Engineer: The target is a putative pre-16S rRNA nuclease from a Gammaproteobacteria bacterium, possibly just one domain: MAGRLLGFDYGRKRIGVASGQQITATASALETVRVFSSGPDWSRLDNLVNQWQPETMVVGLSMHADGSDSTLTPHIREFALQLEQRYGCPVELIDEHLSSREARQLLRDSGAAEQGDHLDALAAQLILQSWIDHQVRNGRRTQGCDEVDGVAAR

The starting design is a 93-residue minibinder: SNYYESEEDKAALEELNKIMGDDATDDDFEEGLEMFKKNIEKNGASKTSRNMAKKLLKFVFKKAAKDPKAANEFSIKLIPLIMYMMRLRRAAQ

Folding the sequences together gives this model.
Amino acid sequence: MAGRLLGFDYGRKRIGVASGQQITATASALETVRVFSSGPDWSRLDNLVNQWQPETMVVGLSMHADGSDSTLTPHIREFALQLEQRYGCPVELIDEHLSSREARQLLRDSGAAEQGDHLDALAAQLILQSWIDHQVRNGRRTQGCDEVDGVAAR
Amino acid sequence: SNYYESEEDKAALEELNKIMGDDATDDDFEEGLEMFKKNIEKNGASKTSRNMAKKLLKFVFKKAAKDPKAANEFSIKLIPLIMYMMRLRRAAQ
């Protein structure tokens, strides 16, 4: 219950969504939401937020390895602002680590054919899990920070 | 030696491919996941471990085409292992 999270992988045409909990330190792919020319499908996002009632939202911020912004970065920042304004929920942007970007690329390489909707939701899971793991390493209030079996040899 | 570890890696991938065919079951996936975990714990990130991850991801995507919610039961376990593999790869550089 406490520490409920939603994570987002924003794209030009689709937004991957994942749910998570800080207490269990887990993230799970949830679904993909359309982005129309007029903007995100806010009706669908409203339903997700009402259902999951997150205490914090996490949005992945994609940057090139050389530090240059992608053309998507202004749209990501705008989306994060819209989330905060619409839902009154803290929104955190996370800059992906190189290992997370490599994992996302493996997902893309493996998701050949028309599996893009689930791929986007998996990318959101990856983003949210990365944020959760970062919070655990920094001594956040989730307790049991080194007992998570999914991160061997830390 | 390097040659010994390379032969062991090839054998591990062949074993995974044997159980992760087109008719692989949920139990086959769980067995494959354990093989993947043991491989990266022993040998770190390698071309073999990446190919093992790809094979397991193929199962998840195939499951998701029919039932995305059911596929999430498998991605919950697989994604953290892939993230761990990539962290091992970066640490070795």

Where do they meet?

Analyst: The binder's helices 3 and 4 lie against a mostly helical target surface. It offers hydrophobic leucines, including Leu106, Leu107, Leu119, Leu122 and Leu126, among polar residues such as Glu102, His118 and Gln125, with a strand around Ser28 and Ala29 alongside. All the structures and binding effects here come from computation rather than measurement.

Engineer: What happens with Leu16→Phe and Met83→Arg in the binder?

Analyst: That variant ranks far worse than the starting design. Leu16, in helix 1, has no lasting target contact, while Met83, in helix 4, rests against the target's Leu126, Gln129 and Ser130. The variant cannot be placed reliably. Burying arginine's charge could be costly, but phenylalanine might also disturb the binder's fold.

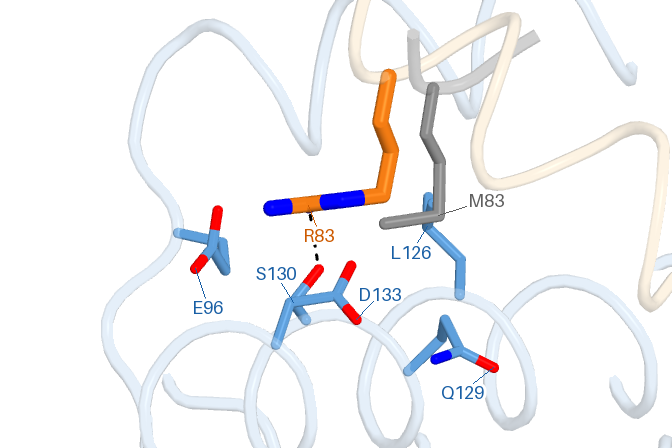
Met83→Arg near the target's Leu126, Gln129 and Ser130, with the old side chain gray, the new one orange and target residues blue. Only one of the repeated predictions is pictured each time, with dashes for its possible hydrogen bonds; only those that persist from model to model count as bonds in the text.

Engineer: What about Arg50→Tyr with Ala53→Gly?

Analyst: This is a better predicted binder, and it becomes the parent sequence for further mutations. Both original residues, in helix 3, only graze the target's Leu106. Tyr50 settles against that leucine, while Gly53 makes no regular contact. An aromatic ring plausibly covers leucine better than a charged side chain does, though the mutations share the credit.

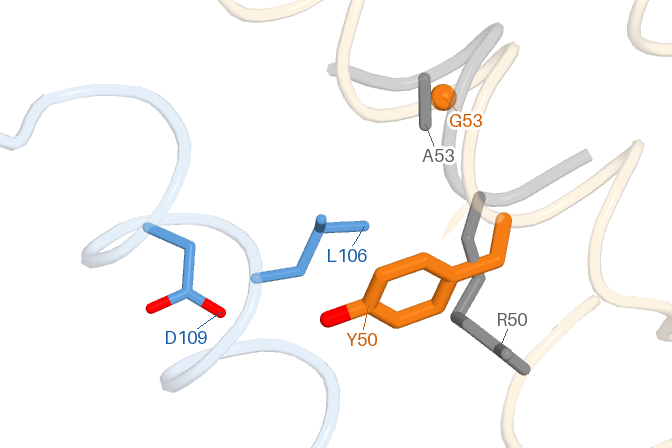
Arg50→Tyr and Ala53→Gly with the target's Leu106 and Asp109.

Engineer: And Leu57→Ile with Ala71→Gln?

Analyst: The pair is predicted to diminish binding sharply. Ile57, in helix 3, keeps leucine's contacts with the target's Leu106, Leu107 and Ser110. In helix 4, Ala71 brushes the target's His118, whereas Gln71 reaches its Leu122, and the binder's Ile79 loses the target's Gln125. A polar amide beside leucine may fit poorly, but these shifts hardly explain so large a drop.

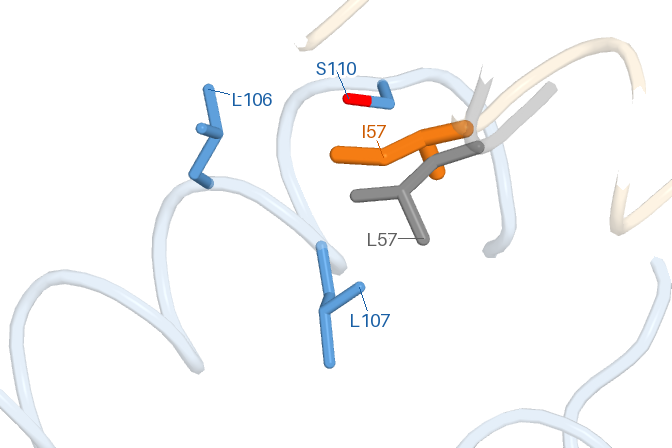
Leu57→Ile with the target's Leu106, Leu107 and Ser110.

Engineer: How do Lys54→Trp and Met86→Lys fare?

Analyst: The variant is expected to be a much weaker binder. In the parent sequence, Lys54 lies along the target's Leu106 and Asp109, and Met86 spans its Ser99, Glu102, Ala103 and Leu106. No dependable complex emerges afterward. Tryptophan may crowd helix 3's contact, or lysine may bring charge into a partly hydrophobic spot under helix 4.

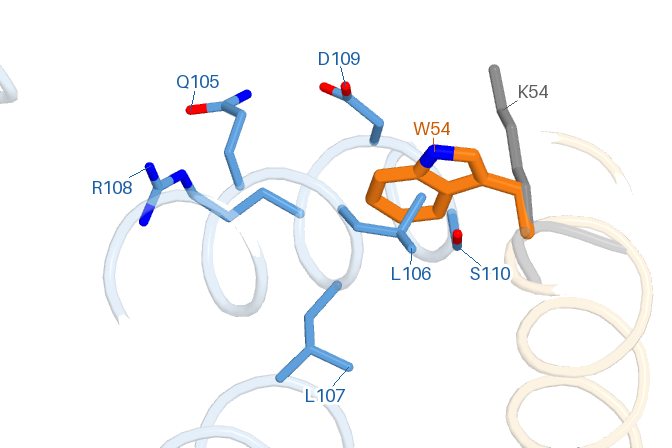
Lys54→Trp, overlaid on the parent sequence's pose, near the target's Leu106, Asp109 and Ser110.

Engineer: What does Phe61→Val with Met86→Glu do?

Analyst: It ranks far worse, and its position on the target is uncertain. Phe61, in helix 3, covers a broad target patch including Ser110, His118, Leu119 and Leu122. Valine is considerably smaller, and Glu86 would put a negative charge near the target's Glu102. This pairing cannot separate the two effects.

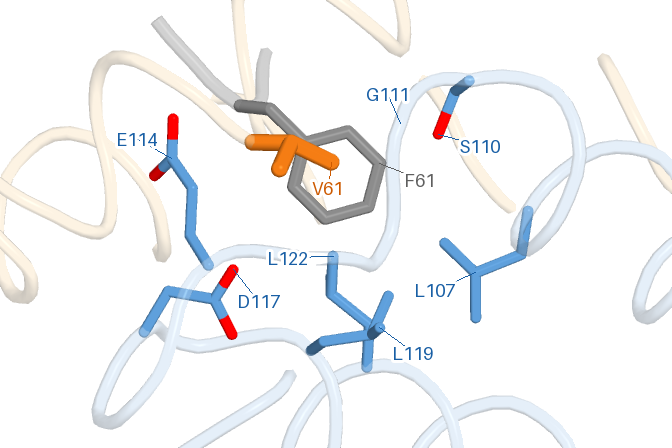
Phe61→Val with the target's Ser110, Gly111, Leu119 and Leu122.

Engineer: Suppose the binder takes Lys58→Glu and Arg87→Tyr.

Analyst: That gives a poorer predicted binder. Position 58, in helix 3, touches the target's Ser110 either way. Tyr87, in helix 4, removes a positive charge near the target's Arg137 but only skims its Ser99. Any relief from repulsion may be outweighed by Glu58's negative charge in the region of the target's Asp109.

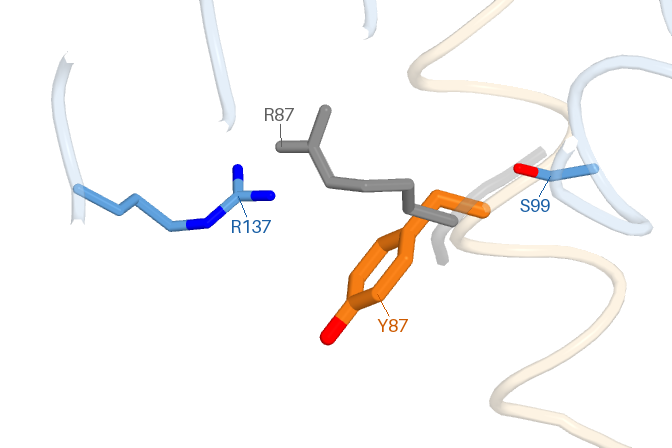
Arg87→Tyr with the target's Ser99 and Arg137.

Engineer: What about Lys54→Glu and Ser75→Val?

Analyst: Together they are predicted to diminish binding greatly, leaving no trustworthy binding arrangement. Glu54 would face the target's Asp109 with a like charge. Ser75, in helix 4, hydrogen bonds to the target's Gln125 through both backbone and side chain, and valine lacks the hydroxyl. Either change could be responsible.

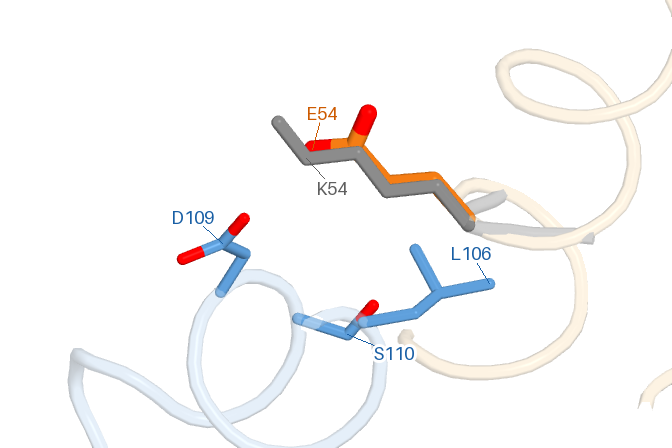
Lys54→Glu, overlaid on the parent sequence's pose, with the target's Leu106, Asp109 and Ser110.

Engineer: How about Lys58→His with Met86→Ile?

Analyst: This variant ranks worse. His58 scarcely reaches the target's Ser110, which lysine rests against. Ile86 keeps the target's Ser99, Glu102 and Ala103 but misses Leu106, and the binder's Ile82 loses the target's Ala103. Both replacements are shorter, so lost reach is a reasonable explanation.

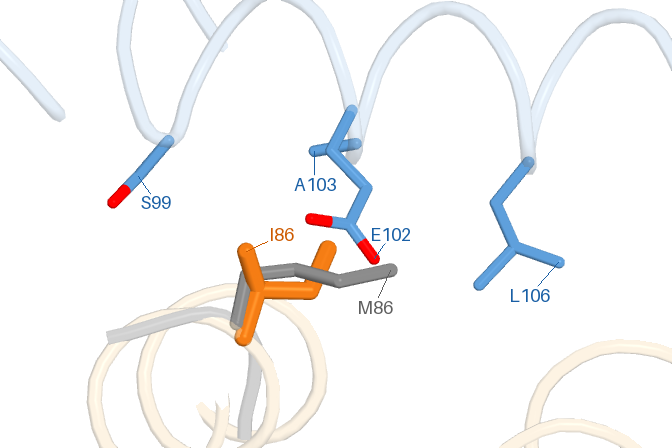
Met86→Ile with the target's Ser99, Glu102, Ala103 and Leu106.

Engineer: And Leu57→Tyr with Ala64→Gln?

Analyst: The result is a far poorer predicted binder. Tyr57 trades the target's Leu106 for Leu122, while position 64, in helix 3, stays against the target's His118. Despite gains elsewhere, the binder's Phe61 loses the target's Ser110, Leu119 and Leu122. The added ring may be pushing its neighbor off that patch.

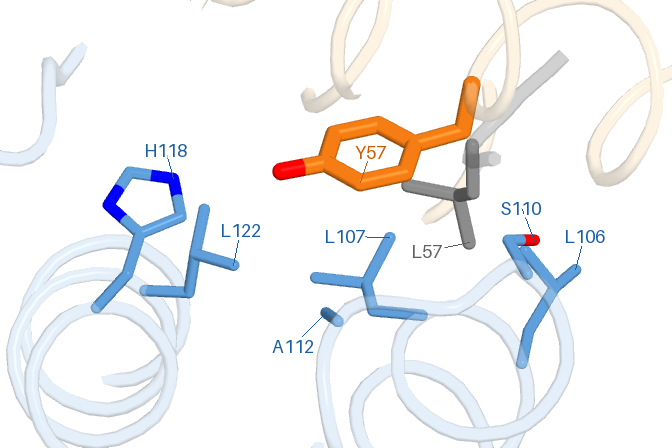
Leu57→Tyr with the target's Leu106, Leu107, Ser110 and Leu122.

Engineer: What comes of Ser75→Ala and Arg90→Ser?

Analyst: A weaker binder is expected. Ala75 keeps the backbone hydrogen bond to the target's Gln125 but cannot make the side-chain one. Arg90, in helix 4, leans on the target's Leu98 and Ser99 and forms a salt bridge with Glu102, whereas serine only brushes the surface. A new hydrogen bond from the binder's Asn72 to the target's His118 apparently does not compensate.

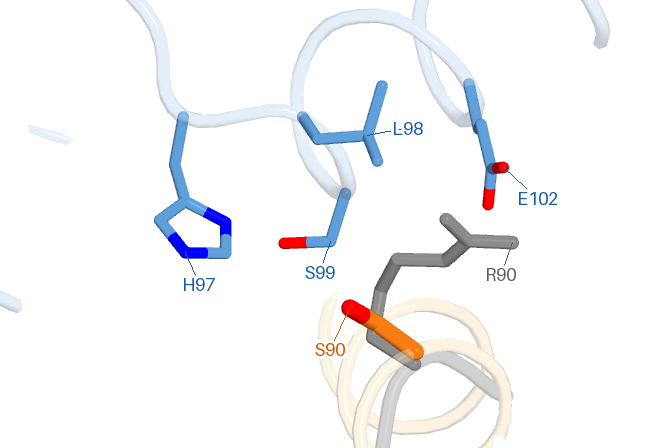
Arg90→Ser with the target's His97, Leu98, Ser99 and Glu102.

Engineer: What happens with Ala71→Ile and Ile79→Val?

Analyst: They rank far worse. Ile71 meets the target's His118 more fully than alanine does, and Val79 keeps the target's Gln125 and Leu126 while adding Gln129. However, the binder's Asn72 loses its contact and hydrogen bond with the target's Ala29. The altered side chains may shift helix 4 off that strand.

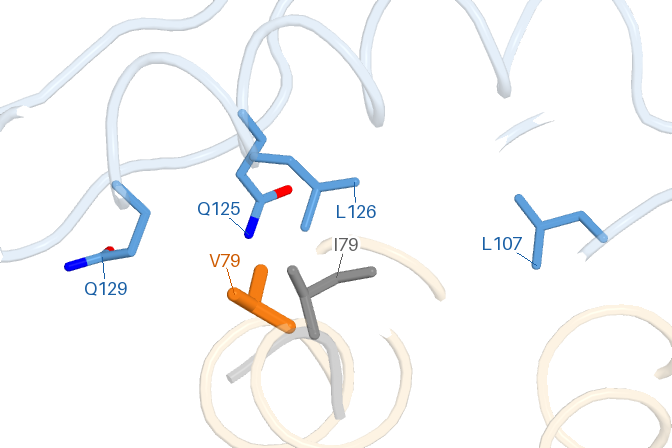
Ile79→Val with the target's Leu107, Gln125, Leu126 and Gln129.

Engineer: What about Leu57→Val with Phe61→Val?

Analyst: This pair is predicted to boost binding, and both mutations enter the parent sequence. Val57 keeps the target's Leu107 and Ser110 but releases Leu106. Val61 retains the target's His118 and Leu119, gives up others including Leu122, and gains Ala112, Gln115 and Gly116. The binder's Val60 takes over the target's Leu122, Lys62 reaches its Gln115, and Asn72 gains a backbone hydrogen bond with its Ser28, although Arg90 loses its salt bridge.

Smaller side chains may let helix 3 sit closer. Since Val61 is tolerated here, its earlier setback probably reflects Glu86 or the absence of Val57.

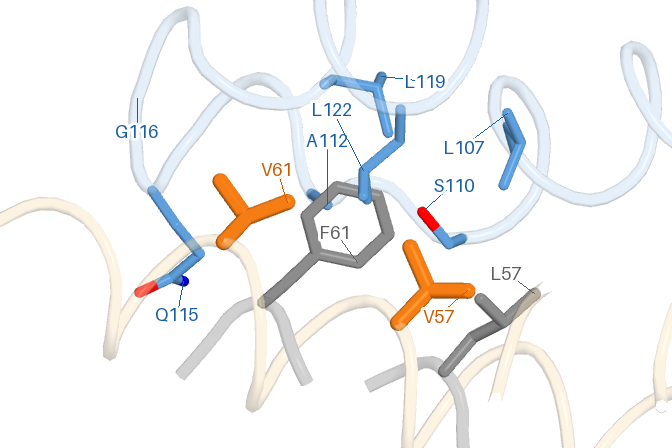
Phe61→Val and Leu57→Val with the target's Leu107, Ser110, Ala112, Gln115 and Leu119.

Engineer: How do Val61→Asn and Asn72→Thr compare with that parent sequence?

Analyst: They make a much poorer predicted binder, with no clear placement on the target. Asn61 would put a polar amide by the target's Leu119. Asn72 hydrogen bonds with the target's Ser28, Ala29 and His118, a network that the shorter threonine may not sustain.

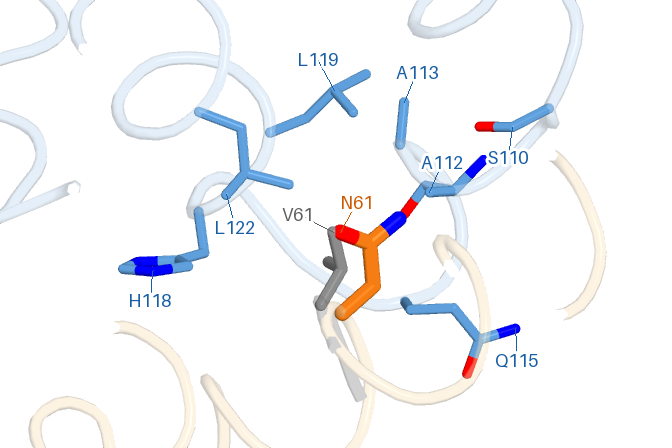
Val61→Asn, overlaid on the parent sequence's pose, with the target's Ala112, Gln115, His118 and Leu119.

Engineer: And Tyr50→Thr with Ile76→Tyr?

Analyst: The variant ranks far worse. In the parent sequence, Tyr50 covers the target's Leu106 and hydrogen bonds to Asp109; threonine loses the bond and hardly reaches the leucine. In helix 4, Tyr76 touches the target's Thr26 instead of Ile76's partner, Ser28. The binder's Val60 and Lys62 also lose their recent contacts, suggesting a wider loosening.

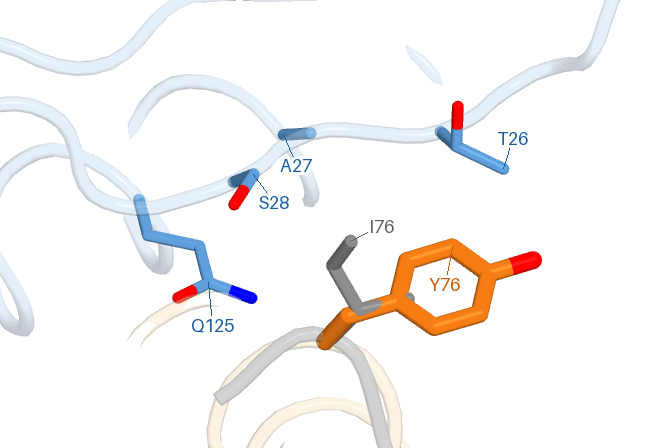
Ile76→Tyr with the target's Thr26, Ala27, Ser28 and Gln125.

Engineer: What does Val61→Ala with Met86→His do?

Analyst: It is expected to be a far weaker binder, and no convincing complex forms. Alanine may underfill Val61's space by the target's His118 and Leu119, while histidine's rigid, polar ring may fit poorly where Met86 reaches the target's Ala103 and Leu106.

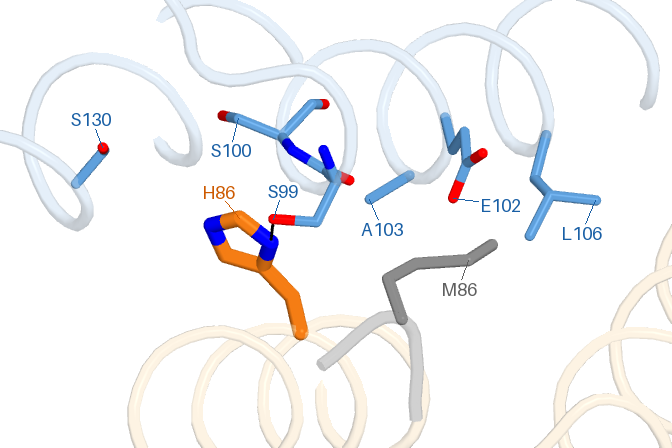
Met86→His with the target's Ser99, Glu102, Ala103 and Leu106.

Engineer: Which design comes out best overall?

Analyst: The one carrying Arg50→Tyr, Ala53→Gly, Leu57→Val and Phe61→Val. It ranks far better than the start, with a confidently predicted interface. Its sequence is: SNYYESEEDKAALEELNKIMGDDATDDDFEEGLEMFKKNIEKNGASKTSYNMGKKLVKFVVKKAAKDPKAANEFSIKLIPLIMYMMRLRRAAQ

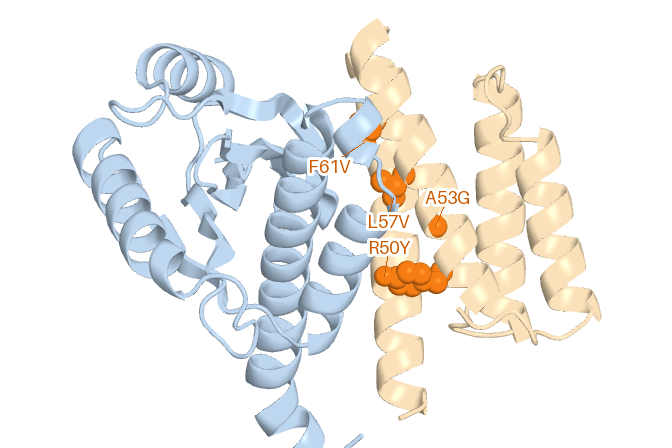
The final complex, with the target pale blue, the binder pale orange and side chains that differ from the start as orange spheres.

Engineer: So what does this target want from a binder?

Analyst: On binder helix 3, the predictions favor Tyr50 and Lys54 over the target's Leu106 and Asp109, long Lys58 nearby, and compact hydrophobic valines together at 57 and 61, facing the target's Leu107 and Leu119.

On helix 4, they favor hydrogen bonding from Asn72 to the target's strand and from Ser75 to its Gln125. Hydrophobic Ile76, Ile79, Ile82 and Met83 line the interface, flexible Met86 reaches the target's Leu106, and Arg87 and Arg90 lie by its Asp133 and Leu98.

They disfavor variants with charge at binder positions 83 or 86, acids at 54 or 58, rings at 54, 57 or 76, larger residues at 71, or alanine or asparagine at 61. Every replacement of Met86 accompanies a predicted loss. Because all the mutations come in pairs, each single-position preference remains an inference.